Biochemist: This site asks a binder to cover hydrophobic side chains while satisfying an exposed strand edge and a nearby carboxylate. The target is a Hyphomicrobiales protein annotated as thymidylate synthase, possibly just one domain, and the binder is a nanobody, numbered sequentially.

Target sequence: MDWNPSDHDRVVATGEAVACEFGAGLALLHLKSNVYYSLNGVGAFIWEQIQEPRSILDIRSAVLARYNVDAERCKADVEGLLKGLTEAGLARLHREELV

Starting nanobody: QVQLVESGGGLVQAGGSLRLSCAASGNINKIYSMGWYRQTPGSQRELVATIRSYDGNFAGNTNYVDSVKGRFTISGDNAKNTVYLQMSSLKPEDTAVYYCNLLDPLTGGLLSKVYWGQGTQVTVSS

The predicted pose of the binder on its target:
Amino acid sequence: MDWNPSDHDRVVATGEAVACEFGAGLALLHLKSNVYYSLNGVGAFIWEQIQEPRSILDIRSAVLARYNVDAERCKADVEGLLKGLTEAGLARLHREELV
Amino acid sequence: QVQLVESGGGLVQAGGSLRLSCAASGNINKIYSMGWYRQTPGSQRELVATIRSYDGNFAGNTNYVDSVKGRFTISGDNAKNTVYLQMSSLKPEDTAVYYCNLLDPLTGGLLSKVYWGQGTQVTVSS
């Protein structure tokens, strides 16, 4: 299965998890599967960005504005996290079909 | 499925020692870290100690909450996928249920799947 989103695709949390503070990040419990996850501080920041639908471009821009990271590392980290969240059922990808 | 089994808890007098064990079994993919947490009724789980695993080896960084530094030591046995918490100079305030966890990193490293044990009671009498 190919997870290959474009920059204009939007991601949103599914609302199927309970979050609480956990160190500098978050612990997430996925309610339907009863599986626990942990997000580090950068991961927690990205999680907050997707509580409303957000384009992948906007998510990367928010990370670059907040953290001192290079753009290629940011792209890899954001895309890796969004893929992991989607596969875990914690987020949903919505493709933008532009005219 | 990963299972974590804690053992070694019990009742001990203040100043005494206990050694907790946490054995991981099942379909273990990767281990980023294992750690010990404790919880008293009405409170959140508190970090006690963590140990990093690098390439299947518990030879990495350890981290401790200030209240246990110099008294508790976390260590690991790579062959058994087991971590230990050696607790010395125990105080009544160390009384809690002790939980083990294991973090299995997912792609990108910002997200981990977390497995918890069922806990073992430690009671330190004065």

Structural biologist: Every structure and binding outcome here is computed rather than measured. The nanobody's CDR3 pairs backbone to backbone with target Y36, S38 and N40. Its L111 lies between that strand and the helix bearing target L81, while its framework residues Y37 and W116 meet target F22.

Biochemist: In CDR3, L103 grazes target S38, and T107 grazes target G80 and L81. Is L103Q+T107P likely to strengthen binding?

Structural biologist: No, it is predicted to be about neutral. Q103 hydrogen-bonds to S38, but P107 only brushes G80, and binder L106 loses contact with target Y37. Gain and loss may cancel. The starting design remains the parent sequence, the one we build on.

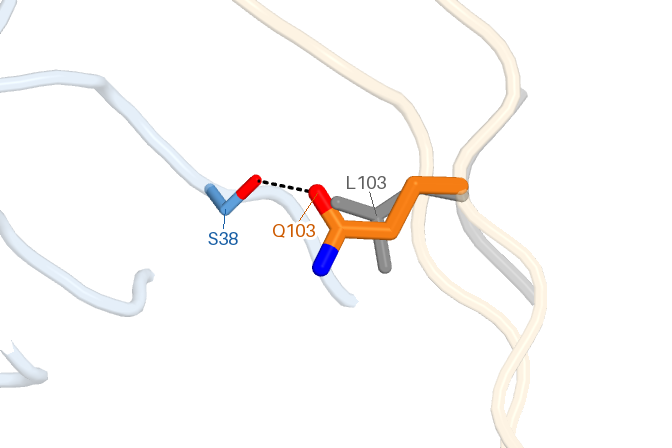
L103Q beside target S38, with the old side chain gray, the new one orange and the target blue. In every panel, a dashed line is a polar contact in that particular model; the text goes by what most predictions agree on, which may be fewer bonds.

Biochemist: L111 sits against target Y37, L39, L81, G84 and L85, and K113 against target V35 and Y37. How does L111F+K113R alter the interaction?

Structural biologist: The modelled interaction is enhanced. F111 keeps leucine's contacts and reaches target A88 and L90, while R113 has the same partners as lysine. Binder T107 also settles against the helix, hydrogen-bonding to the G80 backbone, though L110 leaves target G43. Fuller filling of a hydrophobic pocket is a plausible reason, but neither change is isolated. Both enter the parent sequence.

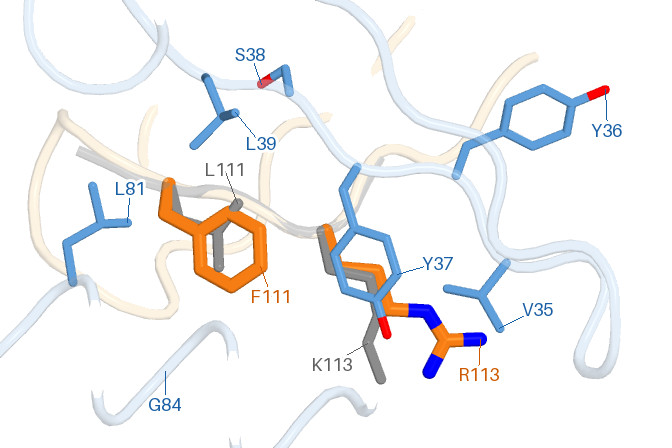
L111F+K113R with target V35, Y37, L39, L81 and G84.

Biochemist: L103 skims target S38. L110 makes a backbone hydrogen bond with target N40 and touches V42 and D77. Does binding rise after L103S+L110K?

Structural biologist: No, predicted binding falls sharply. K110 keeps the backbone bond and forms a salt bridge with D77, and S103 still skims S38. However, binder T107 loses its bond to G80 and its contact with L81. The salt bridge may not repay the lost hydrophobic packing.

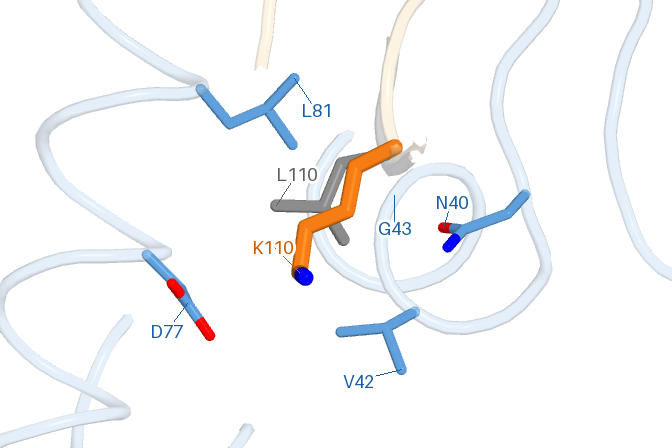
L110K among target N40, V42, G43, D77 and L81.

Biochemist: T107 bonds to the target's G80 backbone and touches L81, while R113 rests on target V35 and Y37. What happens with T107R+R113D?

Structural biologist: Binding probably deteriorates greatly, and no reliable arrangement of the complex emerges. Aspartate reverses the charge at 113 and lacks the long stem that could lie across V35 and Y37, but the arginine at 107 could also be responsible.

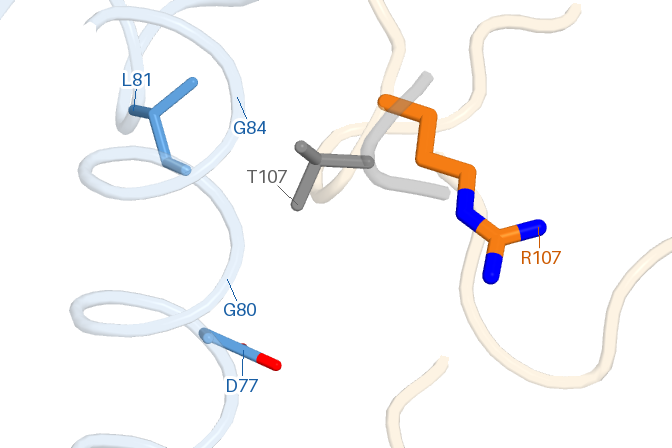
T107R near target D77, G80, L81 and G84.

Biochemist: CDR3's L106 leans on target Y37, and S112 pairs with the backbone of target S38. Does L106F+S112R favour binding or disfavour it?

Structural biologist: The prediction strongly disfavours it. The nanobody's placement becomes uncertain, so there are no trustworthy contacts to explain why. Both side chains grow, and either might disturb how the loop meets the strand.

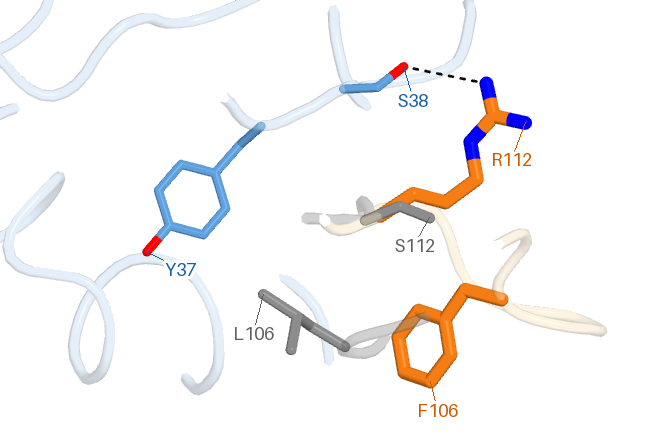
L106F+S112R beside target Y37 and S38.

Biochemist: L110 lies by target N40, V42 and D77, and F111 fills the pocket between strand and helix. Should I worry that L110F+F111D might wreck binding?

Structural biologist: Yes, binding is predicted to worsen greatly, with no dependable pose. Burying a carboxylate among target L39, L81 and L85 would strip away its water without supplying a partner. That seems the likelier cause, although F110 may contribute.

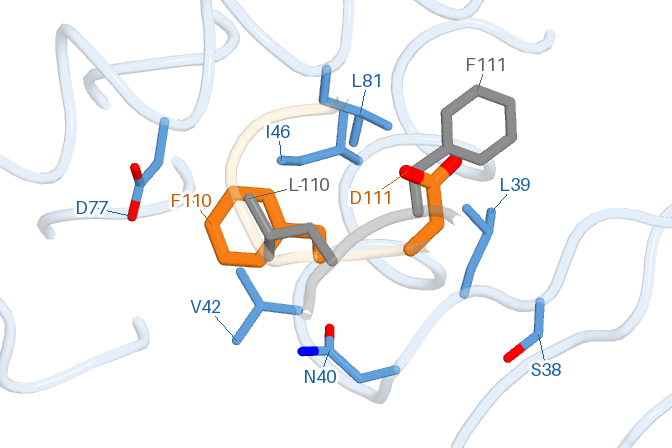
L110F+F111D with target L39, N40, V42, D77 and L81.

Biochemist: T107 contacts target G80 and L81, and L110 contacts target N40, V42 and D77. Is T107Y+L110I likely to strengthen binding?

Structural biologist: Yes, that is the prediction. Y107 lies over G80 and D77, hydrogen-bonding to D77 and the backbone of target A76. I110 keeps the N40 backbone bond and nestles against N40, D77 and L81. Glycine leaves a flat patch on a helix, which may suit a ring tipped with a hydroxyl. Both changes join the parent sequence.

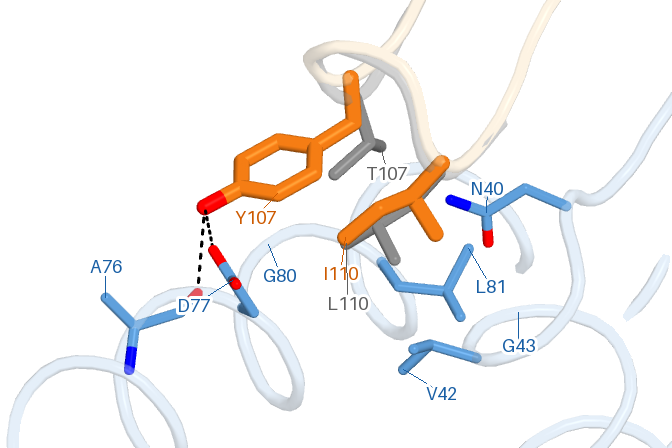
T107Y+L110I with target N40, A76, D77, G80 and L81.

Biochemist: I110 now touches target N40, D77 and L81, and R113 covers target V35 and Y37. What does I110V+R113G do to the interaction?

Structural biologist: The computed interaction is greatly diminished, and the complex has no convincing geometry. Valine trims only a methyl group, whereas glycine removes a whole side chain and loosens the backbone amid the strand pairing. I suspect 113 more, without being able to separate them.

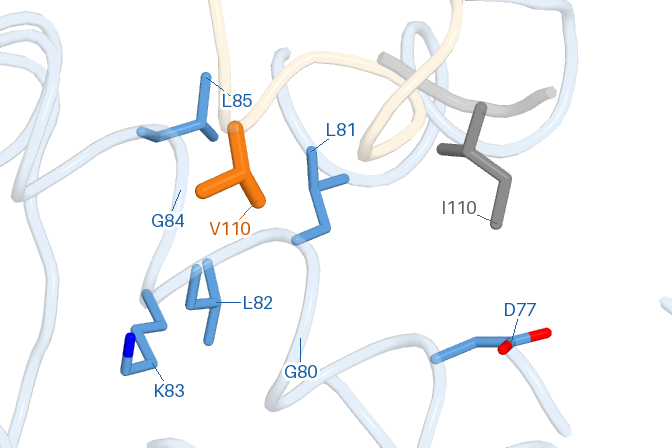
I110V, overlaid on the earlier design's pose, near target D77, G80, L81 and G84.

Biochemist: L106 touches target Y37, and F111 sits among target Y37, L39, L81, L85 and L90. Does binding go up after L106Y+F111Y?

Structural biologist: No, it is expected to drop steeply, and the model cannot place the binder with confidence. A hydroxyl at 111 may find no partner among those leucines. Still, this variant also puts a ring at 106, as the earlier L106F variant did.

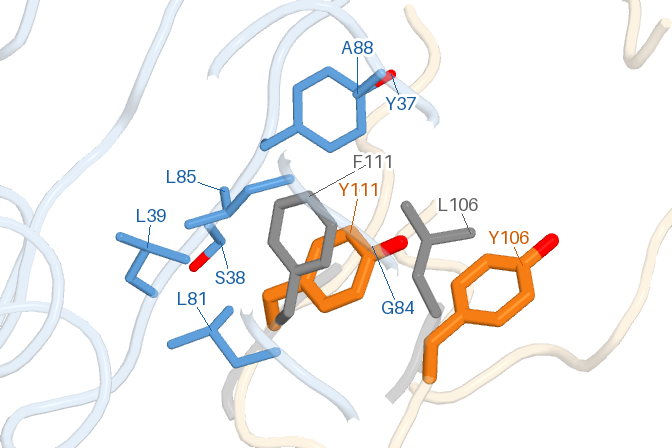
L106Y+F111Y with target Y37, L39, L81, G84, L85 and A88.

Biochemist: N101, early in CDR3, just brushes target F22, and F111 occupies its pocket. What happens when the binder carries N101R+F111H?

Structural biologist: Predicted binding deteriorates severely, again without a credible pose. Histidine is smaller and more polar than phenylalanine, so it probably suits the leucine lining poorly. The effect of R101 alone is unknown.

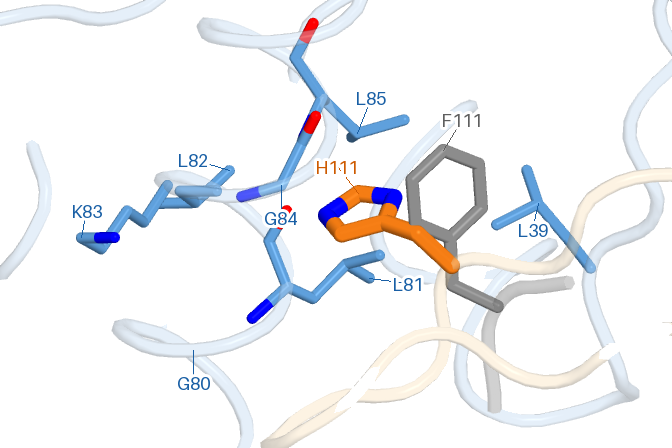
F111H, superposed on the earlier design's pose, near target L39, L81, G84 and L85.

Biochemist: L106 rests on target Y37, and S112 is backbone-bonded to target S38. Does L106F+S112L help binding or hinder it?

Structural biologist: It hinders it badly in the model. F106 adds contacts with target G84, E87 and A88, and L112 keeps the backbone bond while packing against S38. The only loss is binder G109's backbone bond to N40, so the contacts hardly explain the fall. Every variant with an aromatic at 106 fares poorly, though always alongside another change.

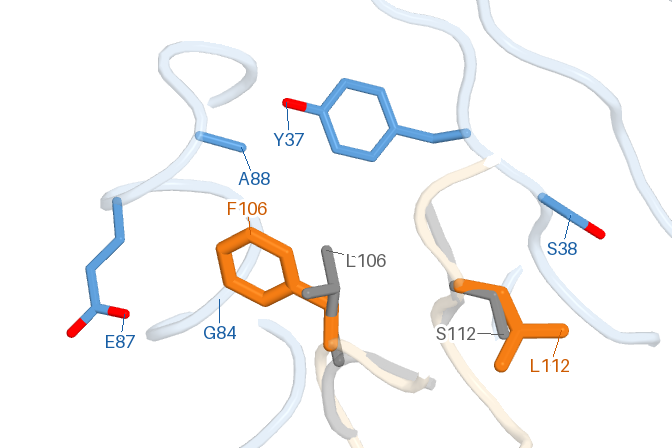
L106F+S112L with target Y37, S38, G84, E87 and A88.

Biochemist: Y107 hydrogen-bonds to target A76 and D77, and F111 reaches as far as target L90. Should I fear for binding with Y107K+F111W?

Structural biologist: Yes, it is predicted to weaken. K107 finds no lasting contact, despite the nearby D77. W111 stays in the pocket but misses L90, and the bond from binder G109 to N40 goes. Losing tyrosine's grip, fitting a larger ring, or both could account for it.

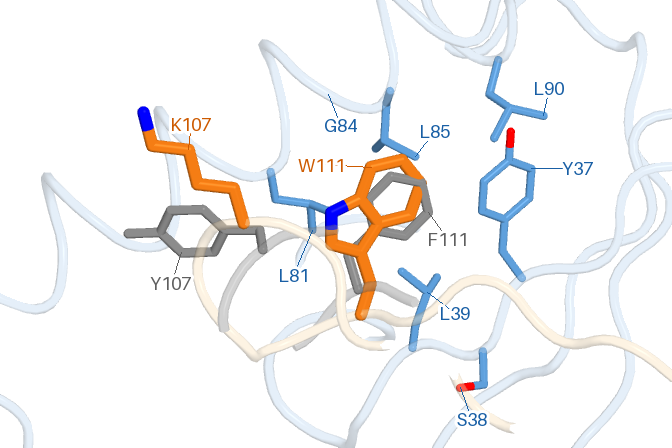
Y107K+F111W with target Y37, L39, L81, G84, L85 and L90.

Biochemist: S112 pairs with target S38. V114, also in CDR3, pairs with target Y36 and touches Y36, Y37 and S38. Is S112N+V114M likely to tighten binding?

Structural biologist: Yes, likely. Both backbone pairings persist, and N112 adds a side-chain hydrogen bond to S38. M114 gives up S38 but extends to target F22 and A27, a hydrophobic patch that may suit its flexible chain. Binder G109's bond to N40 is lost here too, so it appears dispensable. The parent sequence takes both changes, with the credit undivided.

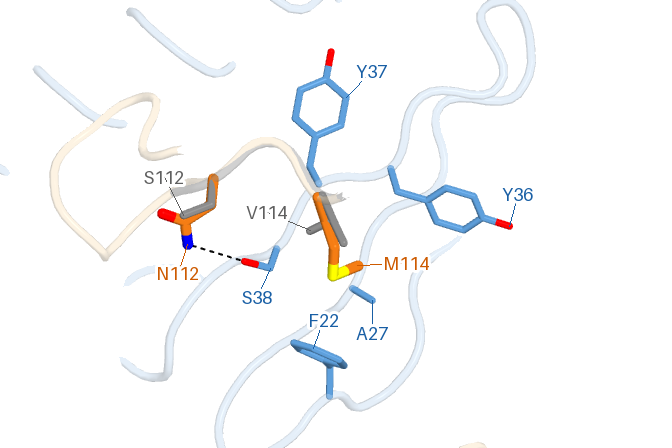
S112N+V114M with target F22, A27, Y36, Y37 and S38.

Biochemist: N29 in CDR1 and Y54 in CDR2 have no persistent contact with the target. How does N29H+Y54I affect the interaction?

Structural biologist: It leaves the predicted interaction essentially unaltered. Neither new residue engages the target, presumably because both lie away from the interface. The parent sequence stands.

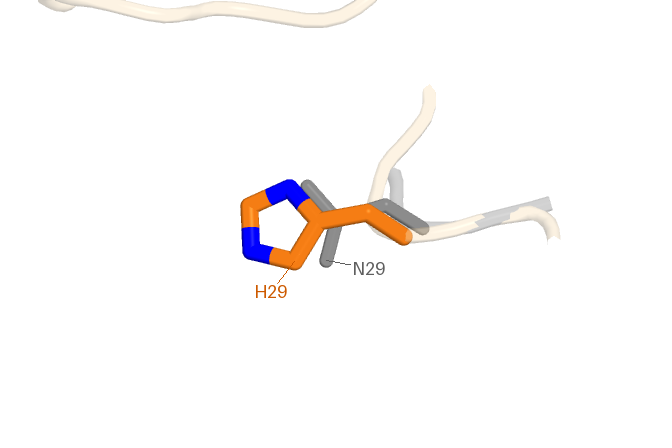
N29H, with no target residue close enough to draw.

Biochemist: N29 makes no steady contact, while Y107 covers target G80 and bonds to A76 and D77. Does binding increase after N29H+Y107T?

Structural biologist: No, the computed binding falls. H29 stays uninvolved, and T107 resumes its old contacts with G80 and L81, giving up A76 and D77. Since N29H appears harmless in the previous variant, this is good evidence that the tyrosine itself matters.

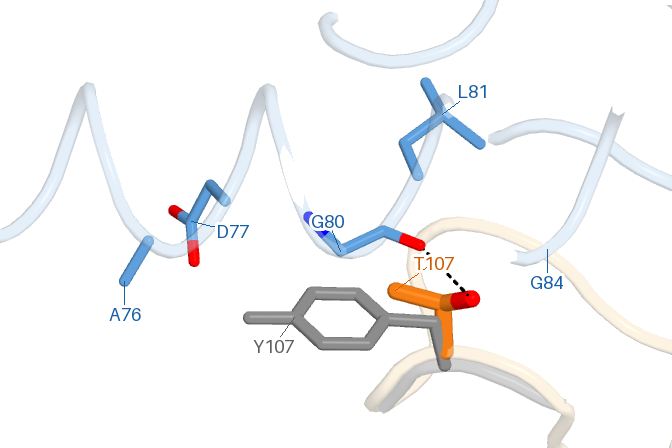
Y107T with target A76, D77, G80, L81 and G84.

Biochemist: L103 makes glancing contact with target S38, and Y107 holds target A76, D77 and G80. What becomes of binding with L103R+Y107Q?

Structural biologist: It probably deteriorates. R103 reaches target F22, but Q107 keeps only the G80 contact, and binder F111 slips off A88. Glutamine can form hydrogen bonds, yet makes none to the target here, perhaps lacking a rigid ring to position them.

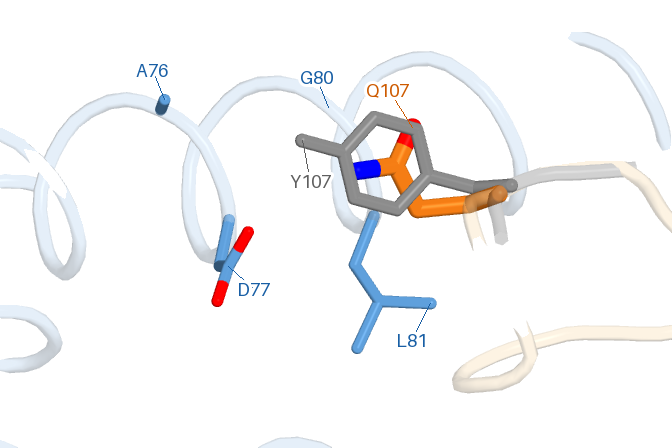
Y107Q beside target A76, D77, G80 and L81.

Biochemist: L103 only skims target S38, and CDR3's G109 only skims target N40. Is L103N+G109L favourable or unfavourable?

Structural biologist: Strongly unfavourable, by prediction. N103 hydrogen-bonds to S38 and L109 makes a backbone bond to N40, while binder F111 loses A88. Those contacts don't account for so large a drop.

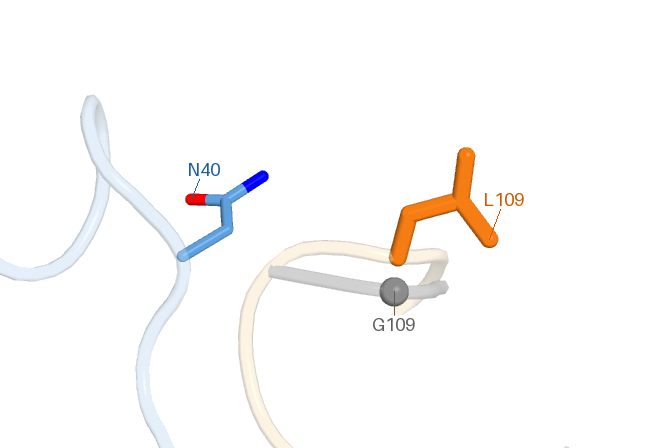
G109L next to target N40.

Biochemist: G109 grazes target N40, and N112 bonds to target S38 through backbone and side chain. Might G109K+N112Y ruin binding?

Structural biologist: No, it seems to leave predicted binding alone. K109 gains a backbone bond to N40, Y112 keeps the strand pairing but trades its side-chain bond for packing on S38, and binder F111 loses A88. So glycine is apparently not essential at 109, nor is a small residue at 112. The parent sequence is retained.

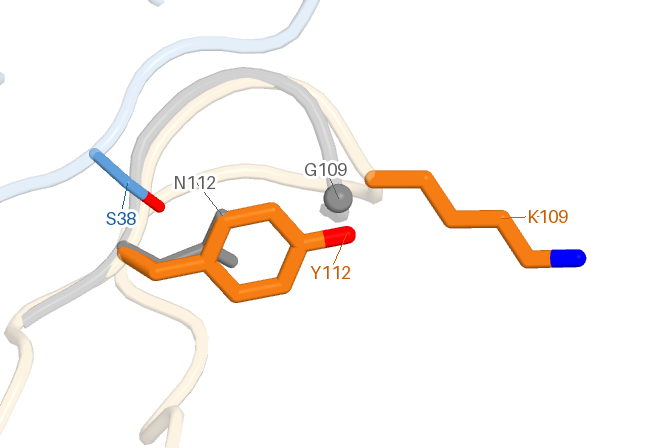
G109K+N112Y with target S38.

Biochemist: Which design comes out best overall?

Structural biologist: The one carrying T107Y+L110I+L111F+S112N+K113R+V114M. It is predicted to bind far better than the start, with a confidently modelled interface.

Final sequence: QVQLVESGGGLVQAGGSLRLSCAASGNINKIYSMGWYRQTPGSQRELVATIRSYDGNFAGNTNYVDSVKGRFTISGDNAKNTVYLQMSSLKPEDTAVYYCNLLDPLYGGIFNRMYWGQGTQVTVSS

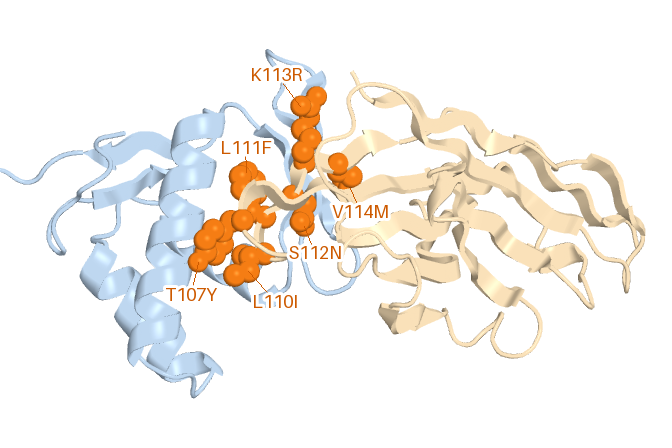
The whole final complex, with the target pale blue, the binder pale orange and the side chains that differ from the start as orange spheres.

Biochemist: What does this target want from a binder?

Structural biologist: The predictions favour a CDR3 whose backbone pairs with target Y36, S38 and N40. Along it, they favour phenylalanine at 111 in the leucine-lined pocket, isoleucine at 110 against target L81, and tyrosine at 107 lying over G80 and bonding to A76 and D77. The best model also has asparagine at 112 bonding to S38, a long arginine at 113 over V35, and methionine at 114 reaching F22 and A27. Binder L106 covers target Y37, and framework Y37 and W116 cover target F22.

They argue against polar or oversized residues at 111, aromatics at 106, aspartate or glycine at 113, and positive charges at 107 or 110, even with D77 close by. Because changes come in pairs, most of these preferences are inferred, with tyrosine at 107 the best isolated. An extra hydrogen bond or salt bridge does not by itself promise better predicted binding.